# Design review: a nanobody against the chemotaxis protein CheW

The target is CheW from Sphaerotilaceae, an adaptor that links bacterial chemoreceptors to the kinase CheA. The binder is a nanobody. Every structure and every outcome below is computed, not measured in a laboratory.

Target sequence: MRQMLRLAAAGESLLVPIEAVHEILEVGALTVIPRSPALLRGVMNLRGAVVPVIDLAARFGMAPTQIERRSAIVVVGLEGDAERERLTAGMLVDSVFEVLEVRADQLEPVPTLGVRIPAGLVLGMVNLPGGYSAVLNLEQILHPEQLCELIGAAQAD
Starting binder sequence: QVQLVESGGGLVQAGGSLRLSCVVSGSVSNILGMGWYRQAPGKQRELVAAIYFGGSTKYVDSVKGRFTISKDNAKKTVYLQMNSLKPEDTADYFCNLIAVSGGVLNVWGQGTQVTVSS

The predicted pose of the binder on its target:
Amino acid sequence: MRQMLRLAAAGESLLVPIEAVHEILEVGALTVIPRSPALLRGVMNLRGAVVPVIDLAARFGMAPTQIERRSAIVVVGLEGDAERERLTAGMLVDSVFEVLEVRADQLEPVPTLGVRIPAGLVLGMVNLPGGYSAVLNLEQILHPEQLCELIGAAQAD
Amino acid sequence: QVQLVESGGGLVQAGGSLRLSCVVSGSVSNILGMGWYRQAPGKQRELVAAIYFGGSTKYVDSVKGRFTISKDNAKKTVYLQMNSLKPEDTADYFCNLIAVSGGVLNVWGQGTQVTVSS
Repeated sequence: MRQMLRLAAAGESLLVPIEAVHEILEVGALTVIPRSPALLRGVMNLRGAVVPVIDLAARFGMAPTQIERRSAIVVVGLEGDAERERLTAGMLVDSVFEVLEVRADQLEPVPTLGVRIPAGLVLGMVNLPGGYSAVLNLEQILHPEQLCELIGAAQAD
Repeated sequence: QVQLVESGGGLVQAGGSLRLSCVVSGSVSNILGMGWYRQAPGKQRELVAAIYFGGSTKYVDSVKGRFTISKDNAKKTVYLQMNSLKPEDTADYFCNLIAVSGGVLNVWGQGTQVTVSS
């Protein structure tokens, strides 16, 4: 039994494990990194720390998020291969909804057809009363190698 | 303030080995990756090897199978094991760190010279 936060991006219903969620924020001012890819929407100041913000729709290869009143930044954390290796990032999403309980036997494989999200970004599908929701692969969503290379290239000048 | 301190460079004969070390001093969070670059006289600086958050690695083709990048998170140290060295590996080797910590950080060390004699 696992608690998941339900959210929406690019017209898709999505789930992330609640233990990865640090907080949920209204969209404030973002500082754009010049020449960064669309998936890196910018950086924000979170209580004195600078946190990168990934545009989840852009990460899916879809039109970038149009920020509206329901838009939110879901701050998530990843643990590395050692206890002290951590990564914190924001995900810009269209909406955030409720926390649900999901059993392990509710997780189904990602189908070949009918899902617009690249399969590598999804761990599986869950059938909920309102339809299927995709469980995100947060490590692939954040993609630290890609961000590292893009930030390094942008800062070379 | 974050600093990178390289060591392990020197003079070695072709076919030999060296191990470079890069120690991260200071407090830093949200490290996306670290890497080794090199610059030979008259050439542009090039990536040699990188290691990223979560442990994945990348190498330039000319060093694949000969060089190995690794990290020790407890010691805040990144290593470059260089085997089967060739005169073409002669260069100044620089450690690099990229993080989002108190700002966007792109930090370079001062470099360590590697000279491979034939």

Residues are numbered sequentially along each chain as shown, not by an antibody scheme. The target site is a mostly apolar surface with acidic edges. Its strands supply V43, V50, P52, L78 and L87, its helices P144, L147, C148 and I151, and its loops I33 and L40. The acids are E79, D81, E85, E145 and E149.

The starting binder meets this surface with three loops and one framework residue. In CDR1, L32 sits against target L87, P144, L147 and C148, while the side chain of N30 hydrogen-bonds to the backbone of T88. In CDR2, Y52 and F53 cover apolar ground and K58 forms a salt bridge with E149. Framework K71 pairs with D81 and E85. In CDR3, I98, V100, V104 and N106 touch C148, I151, P52, I33 and Q155. Each candidate below is built on the reference, meaning the best design so far.

1. The first candidate carries one edit, F53A, in CDR2. In the reference, F53 has the broadest contact in the binder, lying against target L78, E79, G80, E85, R86, L87 and P144. When F53A is introduced into the reference, binding to the target is predicted to be greatly weakened, so the reference stays. A53 keeps only P144. Hydrogen bonds made by N30, Y52 and G54 also disappear from the model. The likely reason is size: a single methyl group cannot cover the surface that the phenyl ring covered.

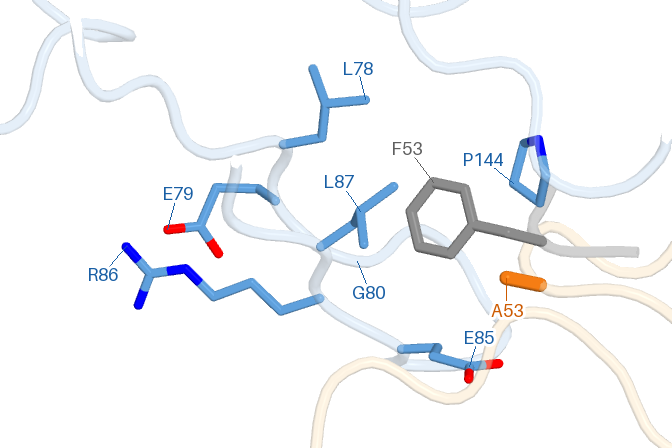
Close-up of F53A, with the old side chain gray, the new one orange and target residues L78, E79, G80, E85, R86, L87 and P144 blue. Throughout, dashed lines are the polar contacts of just the one model drawn; the text counts only contacts that most of the models share.

2. This candidate combines Y52H and F53S in CDR2 with I98L in CDR3. Y52 rests on target E145 and C148 and hydrogen-bonds to E149; F53 has the wide contact just described; I98 touches C148 and I151. The modeled complex suggests that the three edits together greatly loosen binding to the target, and the reference stays. The model does not place the binder reliably, so no new contacts can be read from it. F53S probably contributes, since serine is small and polar where a large aromatic ring had been, but the three effects cannot be separated here.

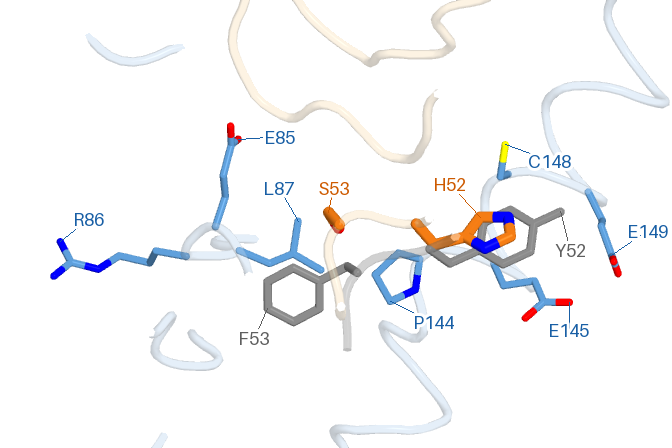
Close-up of Y52H and F53S, with target residues E85, R86, L87, P144, E145, C148 and E149.

3. All three edits here fall in CDR3: I98K, G102N and V104I. I98 touches target C148 and I151, G102 only grazes V50, and V104 rests on I33 and Q155. The predicted affinity of this variant, set against the reference, comes out ahead, and all three edits are carried forward. K98 keeps both of its predecessor's neighbors, N102 still only grazes V50, and I104 now reaches I33, S36, L40 and I151. The Y52 hydrogen bond to E149 and the N106 contact with Q155 are lost. Isoleucine's slightly larger apolar side chain may explain the wider contact at 104, but the gain belongs to the set, not to any one edit.

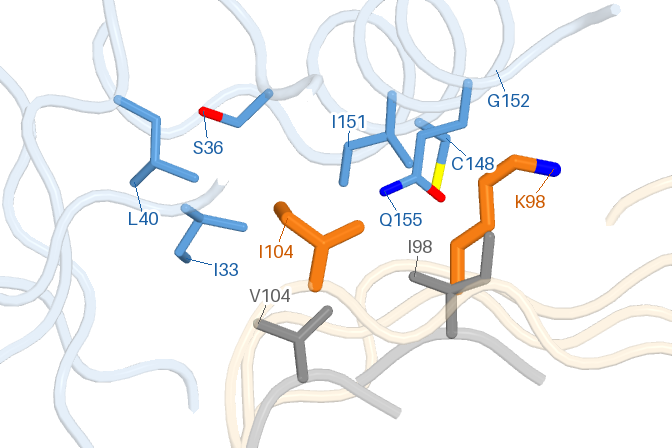
Close-up of I98K and V104I, with target residues I33, S36, L40, C148, I151, G152 and Q155.

4. The next candidate joins Y52V and F53S in CDR2 to I104F in CDR3. In the new reference, Y52 rests on target P144, E145 and C148, F53 keeps its seven neighbors, and I104 touches I33, S36, L40 and I151. Together, Y52V, F53S and I104F are expected to weaken binding severely, and the reference stays. Again the model gives no dependable placement. Two aromatic side chains in CDR2 become much smaller at once, which plausibly strips cover from the apolar surface; what I104F does by itself remains unknown.

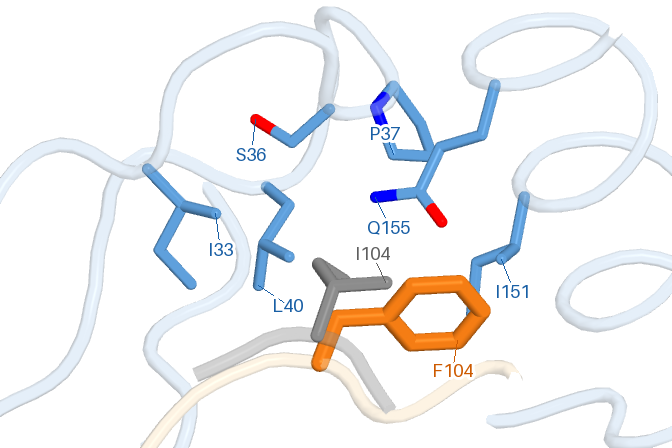
Close-up of I104F, laid onto the earlier design's pose, with target residues I33, S36, P37, L40, I151 and Q155.

5. A single edit, Y52I, now tests the CDR2 tyrosine, which lies against target P144, E145 and C148. Y52I: a far worse binder, by prediction, and the reference stays. I52 still touches P144 and E145 but loses C148, and I104 gives up S36 and L40. There are gains too: N30 hydrogen-bonds to the backbone of V50, and K58 now touches E145. They evidently do not compensate in the prediction. Isoleucine is apolar but lacks tyrosine's aromatic ring and hydroxyl, so the loss of either or both may matter.

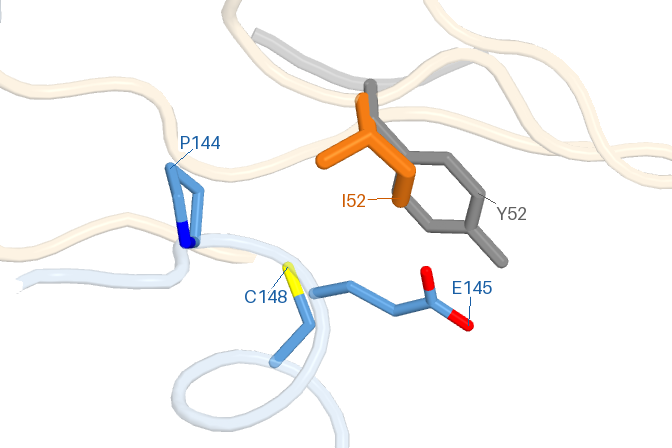
Close-up of Y52I, with target residues P144, E145 and C148.

6. This candidate changes one CDR3 residue, V100Y. V100 is a small apolar side chain touching only target P52. When V100Y is introduced into the reference, binding to the target is predicted to be improved, and Y100 is carried forward. Y100 spreads over V43, V50, P52, L147 and I151, and the neighboring S101 gains a backbone-to-backbone hydrogen bond with V50. In exchange, L32 loses L87 and I104 loses S36 and L40. The larger, aromatic side chain offers more surface to a largely apolar patch, which is a reasonable explanation for the gain.

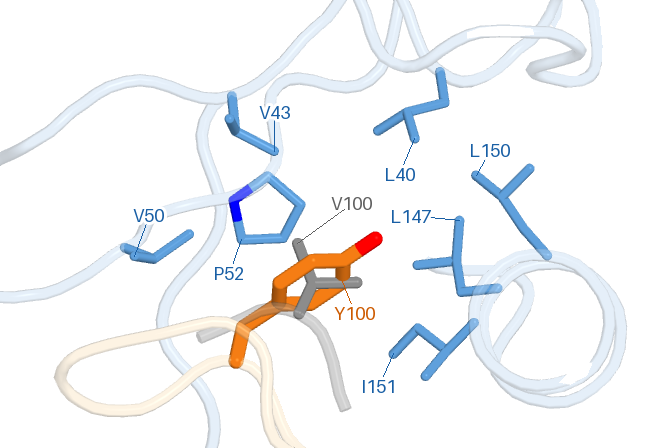
Close-up of V100Y, with target residues L40, V43, V50, P52, L147, L150 and I151.

7. The single edit I104R puts a long, charged side chain in CDR3 where I104 touches target I151. The modeled complex suggests that I104R, versus the reference, greatly loosens binding to the target, and the reference stays. R104 settles against nothing steadily. Y100 also loses V50, and the S101 backbone hydrogen bond goes. A positive charge is costly to bury beside apolar residues such as I151, which probably accounts for much of the loss.

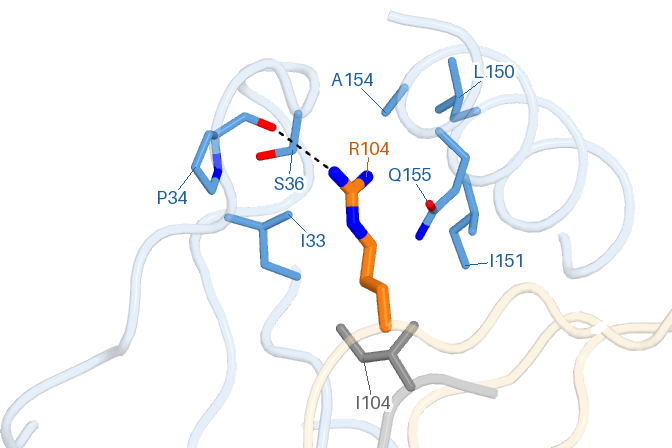
Close-up of I104R, with target residues I33, P34, S36, L150, I151, A154 and Q155.

8. Here Y52H returns, this time alone. Y52 still lies against target P144, E145 and C148. The predicted affinity of the Y52H variant, set against the reference, comes out far behind, and the reference stays. The binder's placement is not reliable, so H52 cannot be assigned contacts. Histidine keeps an aromatic ring, but it is smaller and more polar than tyrosine, and may cover this spot less well.

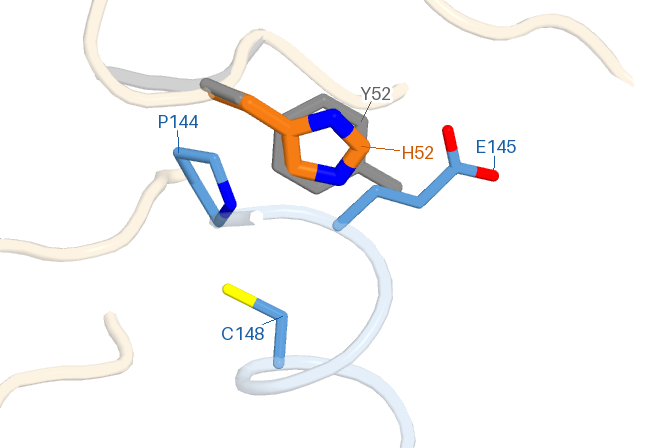
Close-up of Y52H, laid onto the earlier design's pose, with target residues P144, E145 and C148.

9. This candidate combines L32N in CDR1 with S101L and L105I in CDR3. L32 rests on target L147 and C148, S101 shares its backbone hydrogen bond with V50, and L105 only grazes I151. Together, the three edits are expected to weaken binding severely, and the reference stays. No trustworthy interface emerges from the model. L32N replaces an apolar side chain with a polar one against an apolar patch, a plausible part of the cause, though the other two edits cannot be cleared.

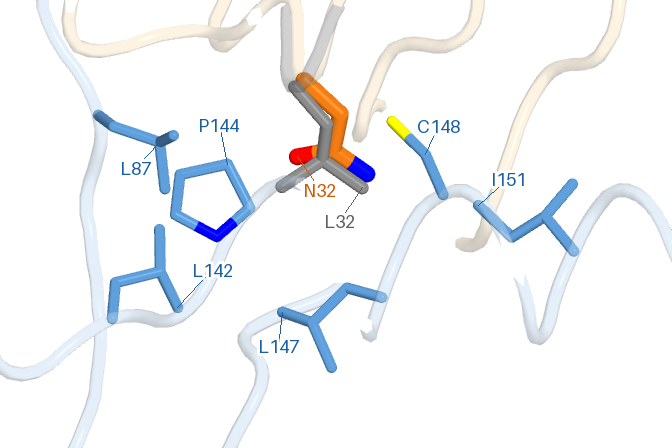
Close-up of L32N, laid onto the earlier design's pose, with target residues L87, L142, P144, L147, C148 and I151.

10. Two neighboring CDR2 edits come together, Y52M and F53Y. Y52 touches target P144, E145 and C148; F53 still spans L78, E79, G80, E85, R86, L87 and P144. Y52M with F53Y: a far worse binder, by prediction, and the reference stays. The modeled placement is again unreliable. Methionine removes the ring at 52, while tyrosine adds a polar hydroxyl at 53. Either could hurt, and this pairing does not show which does.

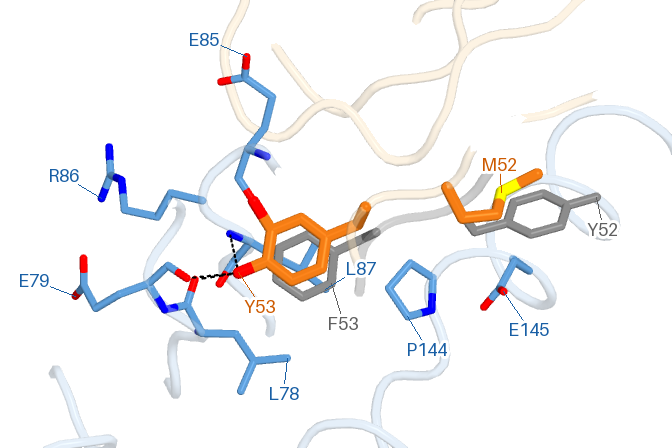
Close-up of Y52M and F53Y, with target residues L78, E79, E85, R86, L87, P144 and E145.

11. K98V and I104V both trim CDR3. K98 lies against target C148 and I151, and I104 against I151. When the pair is introduced into the reference, binding to the target is predicted to be greatly weakened, and the reference stays. V98 keeps both neighbors, while V104 only grazes I151. Y52 regains its hydrogen bond to E149, and Y100 adds L87 and a hydrogen bond to the backbone of T88, but Y52 loses P144 and N106 loses I151. This mixed balance does not explain so large a drop. Loss of the lysine's positive charge near an acidic helix is one possibility.

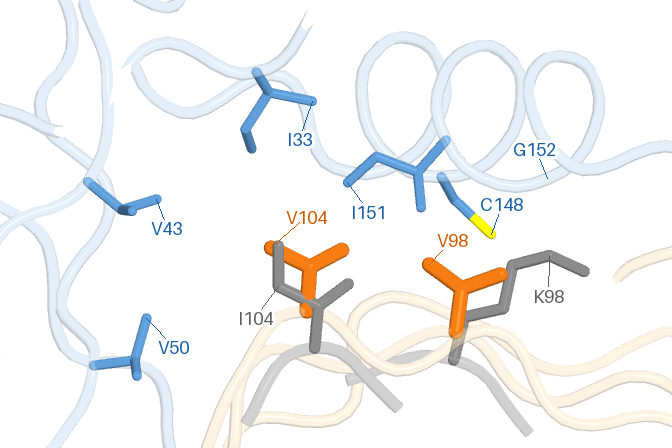
Close-up of K98V and I104V, with target residues I33, V43, V50, C148, I151 and G152.

12. A99S is a small edit in CDR3, at a residue that only grazes target I151. The modeled complex suggests that A99S, versus the reference, does not noticeably change binding to the target, and the reference stays. S99 grazes I151 just as before. Elsewhere L32 trades C148 for P144, K71 forms a salt bridge with D81, and Y100 adds L87. A modest change in size and polarity at the edge of the contact would be expected to matter little.

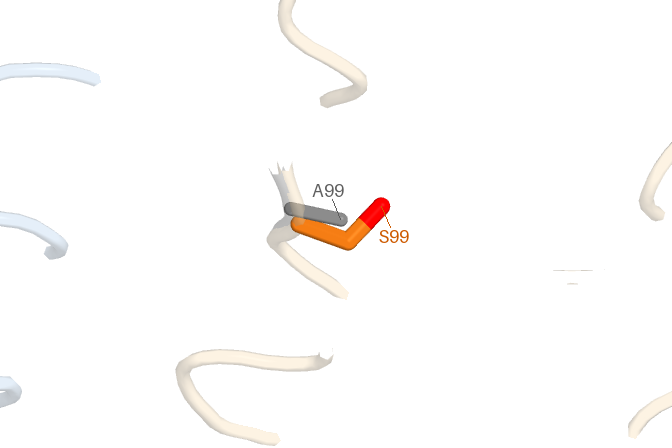
Close-up of A99S, where no target residue lies close enough to be drawn.

13. Two adjacent CDR3 edits come together, Y100L and S101D. Y100 covers target V43, V50, P52, L147 and I151, and S101 holds its backbone hydrogen bond with V50. The predicted affinity of the Y100L and S101D variant, set against the reference, comes out ahead, and both edits are carried forward. L100 touches only P52, and D101 grazes I33 without the earlier hydrogen bond. L32 regains L87, while the G54 backbone hydrogen bond to E85 is lost. The contacts do not explain the gain, and the two edits cannot be credited separately.

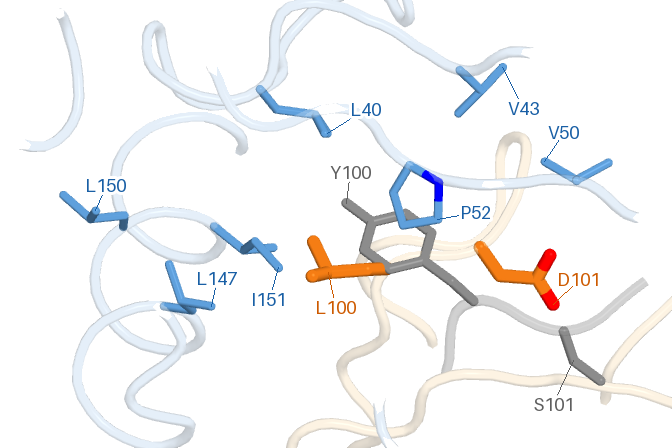
Close-up of Y100L and S101D, with target residues L40, V43, V50, P52, L147, L150 and I151.

14. L105D places a negative charge near the end of CDR3. In the current reference, L105 rests on target I33, S36 and L40. L105D is expected to leave binding about as it is, and the reference stays. D105 has no steady contact with the target, yet I104 now reaches I33. That replacement contact may offset part of the loss, so L105's apolar contacts look less essential than their number implies.

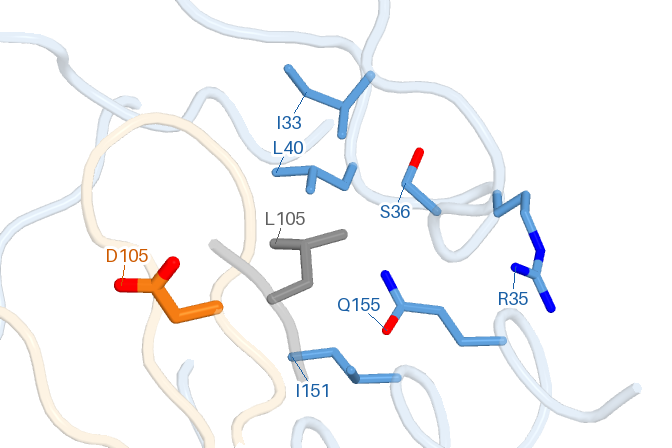
Close-up of L105D, with target residues I33, R35, S36, L40, I151 and Q155.

15. This candidate combines Y52F and G54L in CDR2 with L105N in CDR3. Y52 touches target P144, E145 and C148, G54 grazes G80, D81 and E85, and L105 rests on I33, S36 and L40. Y52F, G54L and L105N together: a far worse binder, by prediction, and the reference stays. Yet F52 keeps all three neighbors, L54 rests on P144, and N105 touches I151 and hydrogen-bonds to Q155. L32 even adds P144. The contacts therefore do not explain the loss, and no single edit can be blamed.

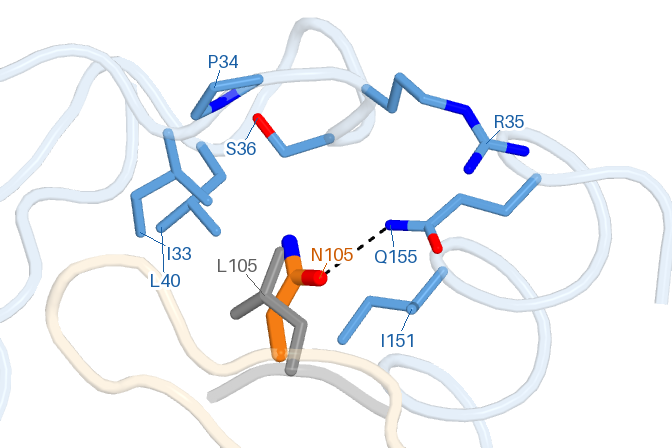
Close-up of L105N, with target residues I33, P34, R35, S36, L40, I151 and Q155.

16. The last candidate changes two neighboring CDR1 residues, L32R and G33L. L32 lies against target L87, L147 and C148, and G33 grazes C148. When both are introduced into the reference, binding to the target is predicted to be greatly weakened, and the reference stays. The model finds no reliable placement. Arginine brings charge to an apolar patch, and leucine adds bulk where glycine had none; either or both may be responsible.

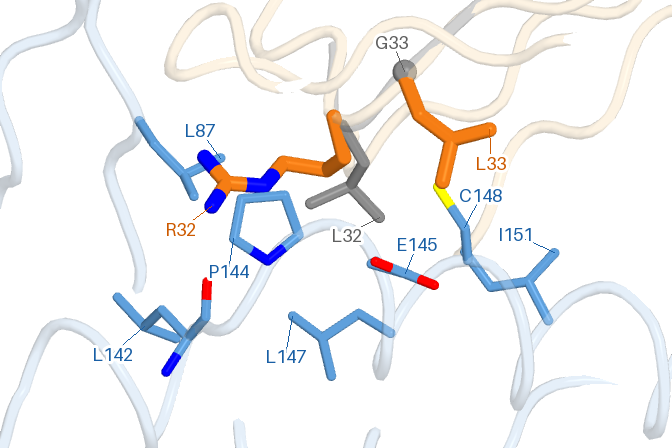
Close-up of L32R and G33L, laid onto the earlier design's pose, with target residues L87, L142, P144, E145, L147, C148 and I151.

The best design overall is therefore the one from candidate 13. It differs from the start by I98K, V100L, S101D, G102N and V104I, all in CDR3, and is predicted to bind far better than the start.

Final binder sequence: QVQLVESGGGLVQAGGSLRLSCVVSGSVSNILGMGWYRQAPGKQRELVAAIYFGGSTKYVDSVKGRFTISKDNAKKTVYLQMNSLKPEDTADYFCNLKALDNGILNVWGQGTQVTVSS

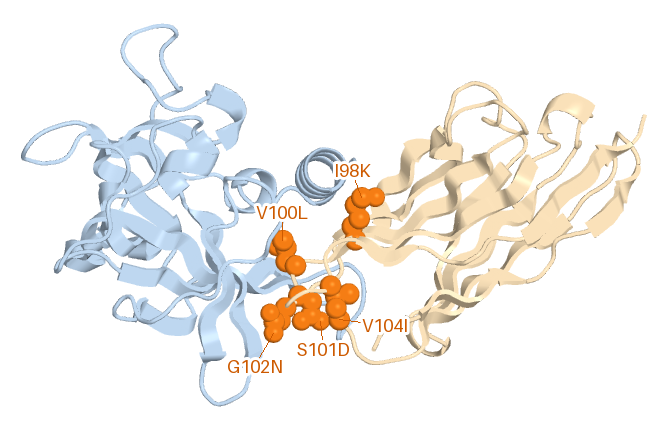
The whole final complex, with the target pale blue, the binder pale orange, and the side chains at 98, 100, 101, 102 and 104 that differ from the start shown as orange spheres.

What this target wants, as far as the predictions go, is an apolar center with charges at its rim. The clearest lessons are in CDR2. Position 53 favors phenylalanine, which spans L78 to P144 on the target; alanine alone is far worse, and serine and tyrosine appear only in losing combinations. Position 52 favors tyrosine against P144, E145 and C148; isoleucine and histidine each fail alone, and no other replacement tried there succeeds, though those came with other edits.

In CDR1, leucine at 32 suits L87, L147 and C148, and the polar or charged replacements both belong to losing sets. In CDR3, position 104 favors a medium-sized apolar residue and disfavors arginine. Lysine at 98 sits in the best design, but its own contribution is never isolated. Position 100 accepts apolar or aromatic side chains: tyrosine beats valine, and leucine does better still when paired with D101. Positions 99 and 105 look more forgiving, at least to A99S and L105D.

At the rim, K58 pairs with E145 and E149, and K71 with D81 and E85. Neither lysine was varied, but keeping positive charge opposite these acids is sensible. The predictions favor avoiding small or polar replacements at 53, any loss of the tyrosine at 52, and positive charge at 104. They also advise against judging a candidate by its number of contacts alone, since candidate 13 gains while losing several and candidate 15 fails while adding some.